# Nanobody variants against bacterial V-type ATP synthase subunit F

The target, subunit F of a bacterial V-type ATP synthase: MPKIAIIADKQTCLPFSGIGIDAVICQTSGETGRVLRKLSEEGYEVIFVSESLAANCLEVIEEISEQKTSLTITIVPDFSREFSRVAEQRLRNLIKKAVGMELPE

The starting nanobody: QVQLQESGGGLVQAGGSLRLSCTTSGFPFSIFPMSWFRQAPGEEREFVGEISDDGDSTRYADSVKGRFTISRDNAKNTFYLQMNSLKTEDTAVYYCARSLRPFGPPLGEKYYDPWGQGTQVTVSS

Here is the predicted structure of the unmutated complex.
């Protein structure tokens, strides 16, 4: 199973906590940039970042991508404030397509 | 499976010391800040302190500052609460919890997952 992380808001992260995806809740792009630098040293194959958090740390994302060719940082859409089963299923489908495997429930 | 297990609780006289441990498994321990909370009977769960992922920064509630120290051993997936100069007011169930946020100002309980089962600390006069 590939080592996968997701950086997003609380509502998006909680369903993925503890199911083989390492979820980190960030509220700002500054926090996100610092977390990305830490995770880049931890052997992740894929890190998903929500679009709003990625928007103001693209320089960090680009820098890591140049230095860590075995790591893919993928930007995913933001989801509604109230996380629904539909939004969760859509994110699960994006992750499945990106890594080529089913996620545990 | 992500798991946290507290140990080291017990009965101690006021002025005494105890050391709690929280052993973790099922996640990459070294990338998450870790926290201690406590809950006295009839009270809300109260933040005690938090240690950063690398162990370089700590933060404590005012009620325990100077008496309690948090440390971690990332090689053993374990972190600790050293409690000194204990007071009867420190009597509570102590919980360890994994922070899903980077180290920073404490936020509500909803930012922590999972929680340990708790260990009882009783300080007698």

The site centers on a target strand running from D22 to I25, with helical residues such as K10, S17, E31 and L39 and loop residues such as Q27 and E42 around it. The nanobody meets it mainly through its CDR1 and CDR3 loops. Residues are numbered sequentially along each chain, not by an antibody scheme.

Every structure here, and every gain, loss or tie, is a computational estimate rather than a measurement. Each variant is built from and compared with the working design, the best one so far.

## 1. I31R

What happens when arginine replaces I31 in CDR1?

Prediction: Computed binding is weaker. The isoleucine rests against target L39 and E42, whereas the variant cannot be placed reliably. Arginine might seem a natural partner for E42, but a compact hydrophobic side chain probably suits L39 better.

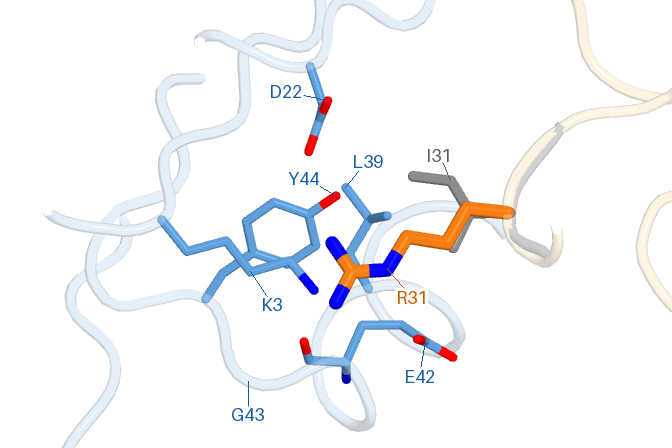
I31R overlaid on the earlier pose, with the old side chain gray, the new one orange, and target residues including L39 and E42 blue. Each close-up shows one of several predicted models, with close polar atoms joined by dashes; the text goes by what most predictions agree on, which may be fewer bonds.

## 2. Y111N

How does asparagine fare in place of Y111 in CDR3?

Prediction: Modelled binding is far weaker. The tyrosine lies against target K10 and I25, and without it the binding geometry is uncertain. Small, polar asparagine probably cannot cover the same surface.

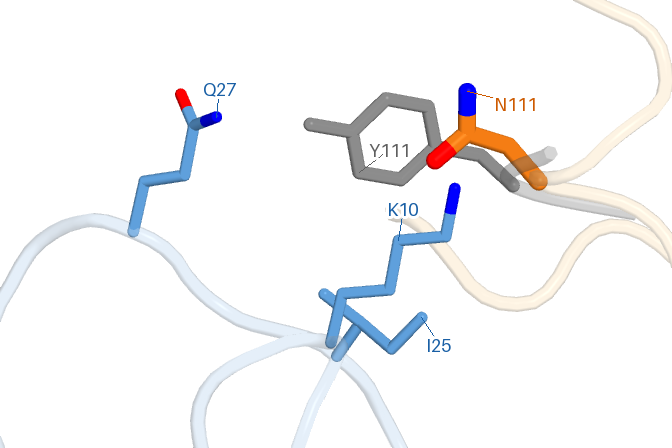
Y111N beside target K10, I25 and Q27.

## 3. F32M

What does methionine do in place of F32 in CDR1?

Prediction: The swap greatly weakens predicted binding. F32 only grazes target D22, A23 and V24, yet the variant has no dependable pose. Such light contacts do not explain so large a loss.

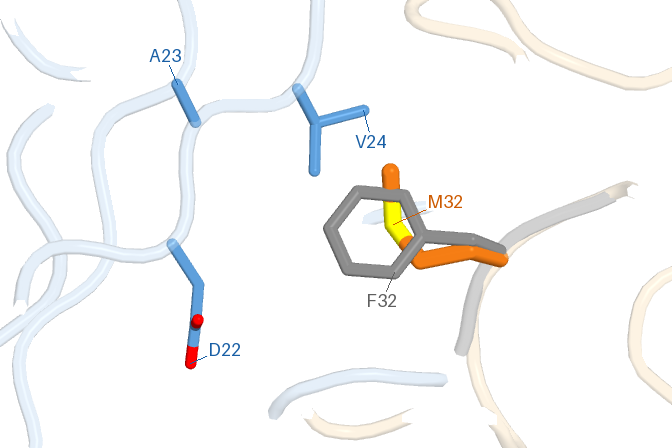
F32M overlaid on the earlier pose, near target D22, A23 and V24.

## 4. F32I

And if the same position takes isoleucine?

Prediction: Binding is again expected to be far weaker. The ring's light touch on the target strand gives way to an uncertain placement. Since methionine and isoleucine are both hydrophobic, that property alone seems insufficient here.

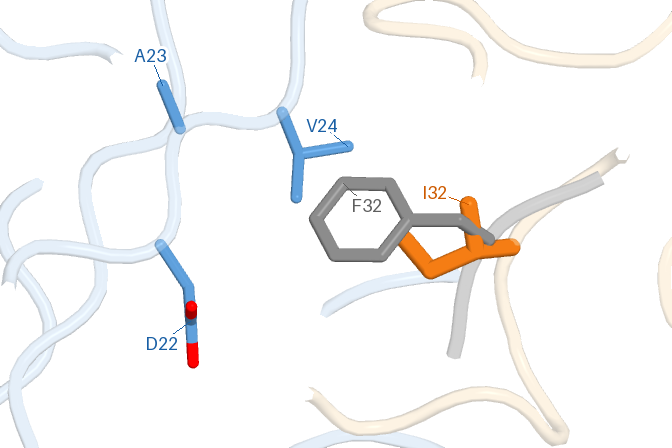
F32I beside target D22, A23 and V24.

## 5. P28Y, R98H and L100I

What follows from combining P28Y in CDR1 with R98H and L100I in CDR3?

Prediction: Together they weaken computed binding. Beforehand, P28 touches target D22, R98 brushes target S17 and G18, and L100 both packs and forms a backbone hydrogen bond with target I25. Afterward no reliable pose emerges, and the loss cannot be assigned to any single swap.

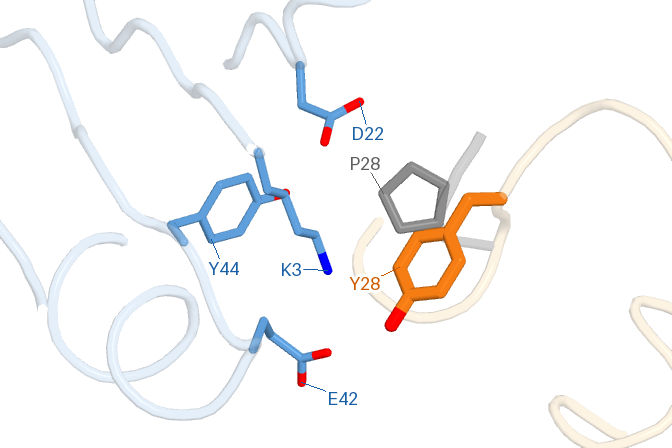
P28Y overlaid on the earlier pose, near target K3, D22, E42 and Y44.

## 6. F32G

What if glycine removes the side chain of binder F32 altogether?

Prediction: Modelled binding is weaker, and the starting nanobody remains the working design. Once more, the variant cannot be confidently placed against the strand that F32 grazes. All three replacements lose ground, suggesting that the ring helps shape CDR1 or seat it on the target.

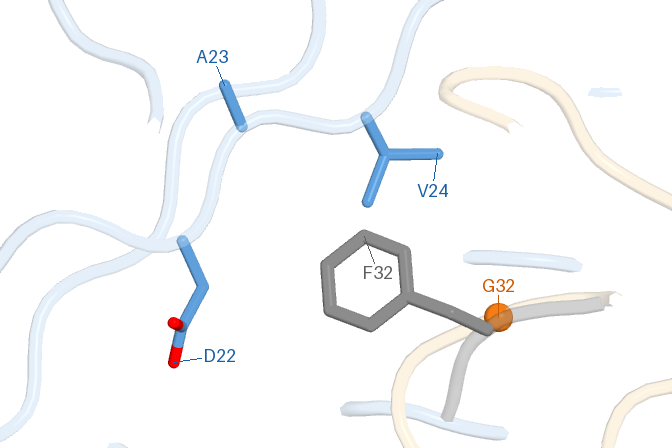
F32G overlaid on the earlier pose, near target D22, A23 and V24.

## 7. K110E

What does reversing the charge of K110 in CDR3 do?

Prediction: Computed binding is stronger, and K110E enters the working design. The lysine sits against target K10, putting two positive charges together. Glutamate keeps that packing and adds a salt bridge, probably turning repulsion into attraction. The gain comes even though binder P102 loses contact with target C26.

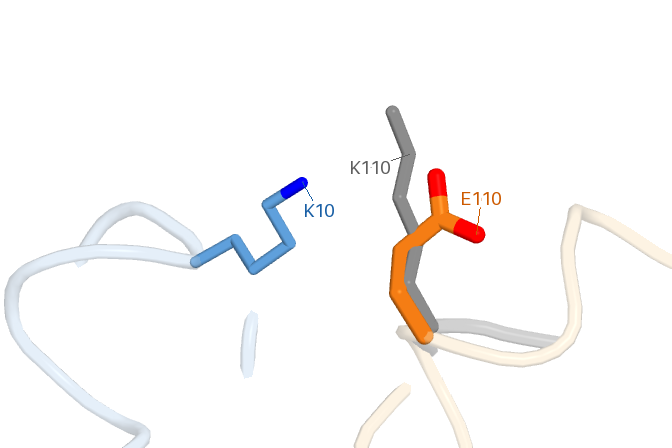
K110E beside target K10.

## 8. R101V

How does valine compare with R101 in CDR3?

Prediction: It leaves predicted binding far weaker. Arginine packs against target I25 and Q27, hydrogen-bonds to the I25 backbone and forms a salt bridge with E31. Valine retains only the I25 packing, apparently lacking the reach and charge for the rest.

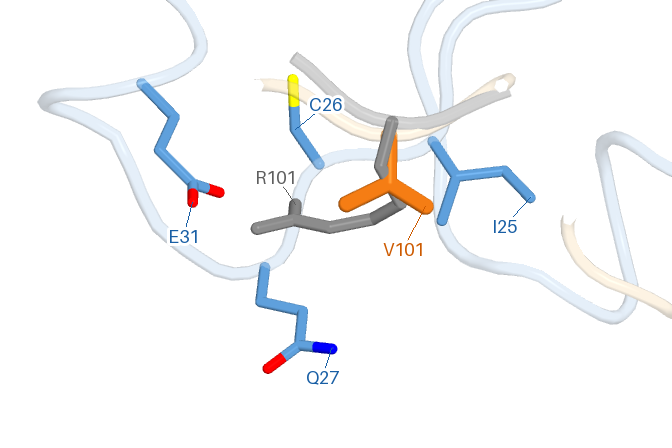
R101V with target I25, C26, Q27 and E31.

## 9. Y111H

What happens when binder Y111 becomes histidine, another ring?

Prediction: Modelled binding is much weaker. Histidine touches target K10 and I25 just as tyrosine does, so the contacts alone do not explain it. Taken with Y111N, the result suggests a need for a larger, more hydrophobic ring.

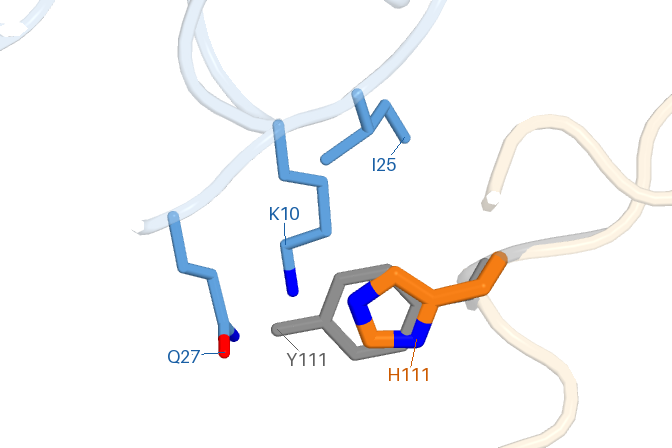
Y111H beside target K10, I25 and Q27.

## 10. D53G, F103Y and L107E

What comes of D53G in CDR2 together with F103Y and L107E in CDR3?

Prediction: Binding is expected to be stronger, and all three swaps carry forward. Y103 settles against target E31 and R34, where phenylalanine has no lasting contact. G53 gives up a salt bridge to target K38, and E107 loses leucine's faint contact with target Q27. Elsewhere, binder P102 gains packing on target V24, while R101 loses its hydrogen bond to the target's I25 backbone. Tyrosine's polar tip may suit the charged helix, but no variant isolates its contribution.

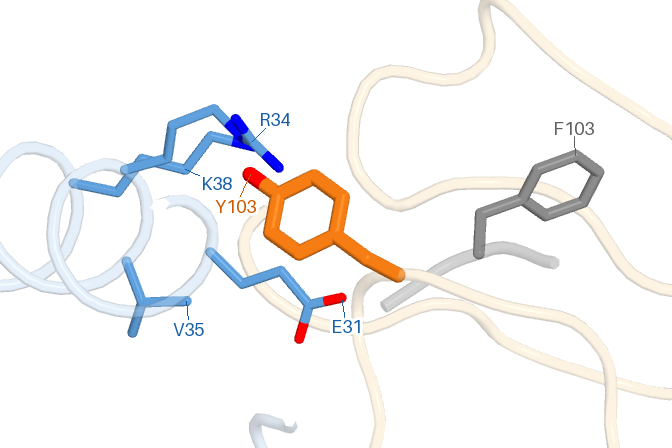
F103Y near target E31, R34, V35 and K38, with the old binder overlaid on the new pose.

## 11. L100W

What does tryptophan do in place of L100 in CDR3?

Prediction: Computed binding weakens sharply. Tryptophan keeps leucine's packing and backbone hydrogen bond with target I25, and also reaches L14, S17 and A23. However, binder R101 loses contact with target Q27, Y103 with target R34, and D113 its hydrogen bond to target S17. The bulky ring probably displaces the surrounding loop.

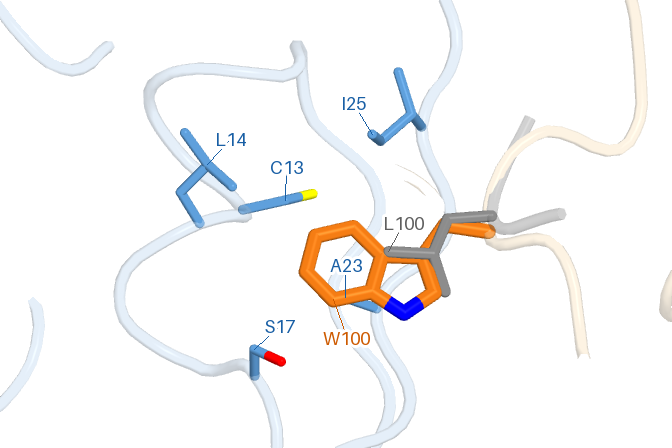
L100W among target L14, S17, A23 and I25.

## 12. P28H

How does histidine fare in place of P28 in CDR1?

Prediction: Modelled binding is about the same, so proline stays. In the working design, proline rests on target E42. Histidine packs and hydrogen-bonds with target K3 and E42, and its backbone bonds to D22. Binder V2 also gains packing on target G18, and F32 on target D22 and A23. Why these additions bring no clear benefit is not evident.

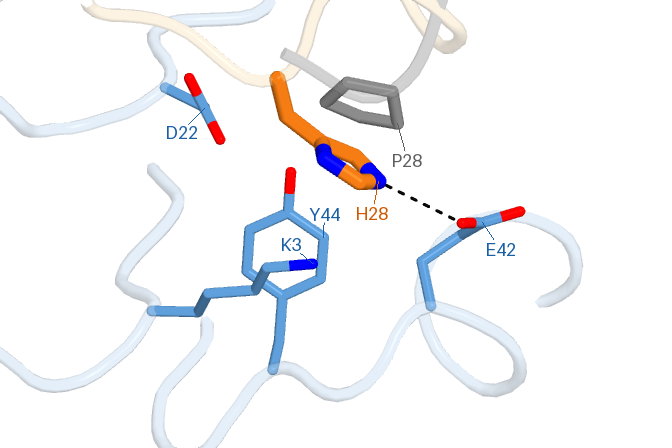
P28H with target K3, D22, E42 and Y44.

## 13. R98K

What if R98 in CDR3 becomes lysine, keeping its charge?

Prediction: Little changes in computed binding, and arginine is retained. Arginine only skims target S17, and lysine makes no persistent contact. Binder L100, P102 and D113 gain contacts with target A23, V35 and G18 respectively, while R101 loses target Q27. These shifts may roughly cancel.

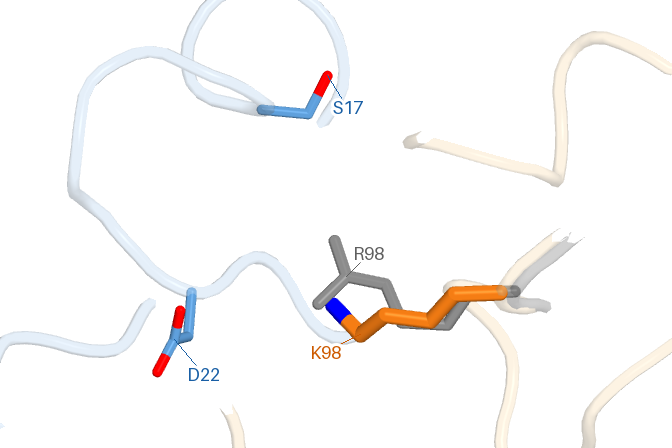
R98K near target S17 and D22.

## 14. P28T

What does threonine do in place of binder P28?

Prediction: It strengthens predicted binding and joins the working design. Threonine keeps proline's packing on target E42 and hydrogen-bonds to K3, D22 and Y44, with a further bond from its backbone to D22. Binder I31 and F32 now pack against target D22, and F32 against A23 too. Histidine also makes the backbone bond without a gain, so the fit of threonine's small hydroxyl side chain probably makes the difference.

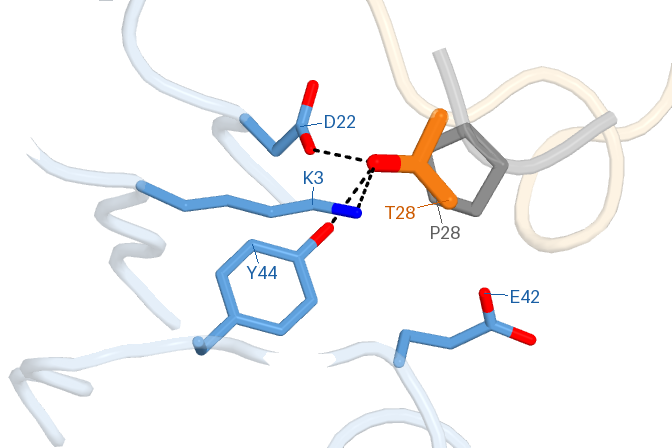
P28T with target K3, D22, E42 and Y44.

## 15. F27Y

What happens when F27 in CDR1 gains a hydroxyl as tyrosine?

Prediction: The variant is modelled to bind more weakly. Phenylalanine hardly meets target D22, whereas tyrosine packs and hydrogen-bonds with it. Meanwhile, binder T28 loses its hydrogen bonds to D22, and I31 its packing there. The new contact appears to displace more useful ones.

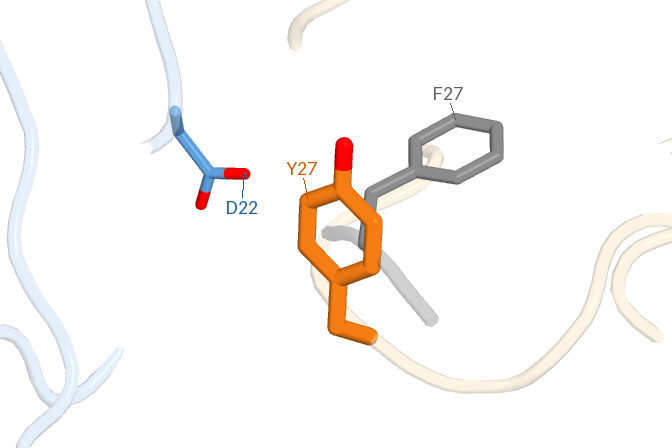
F27Y beside target D22, with the old binder overlaid on the new pose.

## 16. G53D

What if G53 in CDR2 returns to aspartate?

Prediction: Computed binding is essentially unchanged, and glycine stays. Glycine has no stable target contact, while aspartate restores the salt bridge to target K38, and binder S30 gains a backbone hydrogen bond to that lysine. The cost of removing water from these groups may offset their attraction.

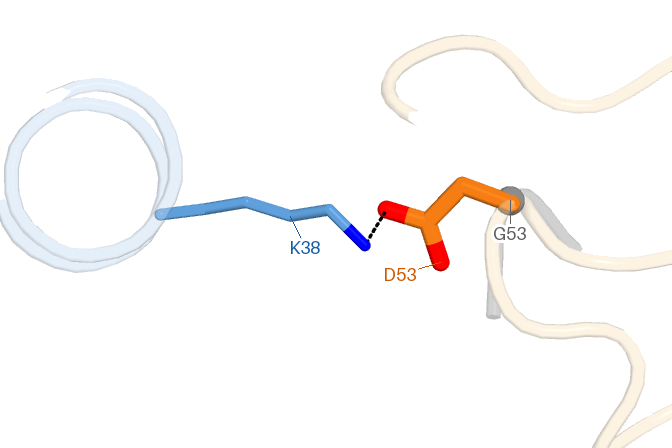
G53D beside target K38.

## What this target wants from a binder

The best design overall is variant 14, carrying P28T, D53G, F103Y, L107E and K110E. Its predicted binding is far stronger than the starting nanobody's, and its interface is modelled with confidence.

Its sequence: QVQLQESGGGLVQAGGSLRLSCTTSGFTFSIFPMSWFRQAPGEEREFVGEISGDGDSTRYADSVKGRFTISRDNAKNTFYLQMNSLKTEDTAVYYCARSLRPYGPPEGEEYYDPWGQGTQVTVSS

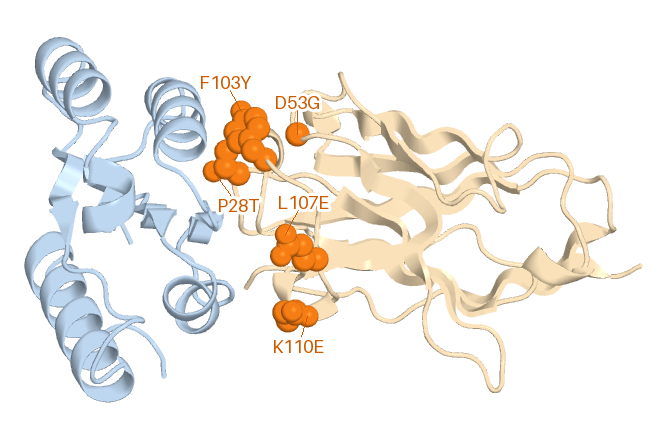
The final complex, with the target pale blue, the binder pale orange, and side chains that differ from the start as orange spheres.

In CDR3, the predictions favor a moderately sized leucine at 100, backbone-bonded to target I25, and a long, positive arginine at 101 that reaches target E31. They also favor a negative charge at 110 facing target K10, and tyrosine at 111 across target K10 and I25. Y103 lies on target E31, R34 and V35, although its support comes only from a combined swap.

In CDR1, they favor a small hydrogen-bonding threonine at 28 among target K3, D22 and Y44, hydrophobic isoleucine at 31 against target L39, and phenylalanine at 32 over the strand. They show little preference between glycine and aspartate at binder position 53, or arginine and lysine at 98.

The predictions argue against replacing the binder's rings at 32 and 111, shortening 101, charging 31, crowding 100 with tryptophan, or competing for target D22 from position 27. They favor judging each added contact by what its neighbors lose.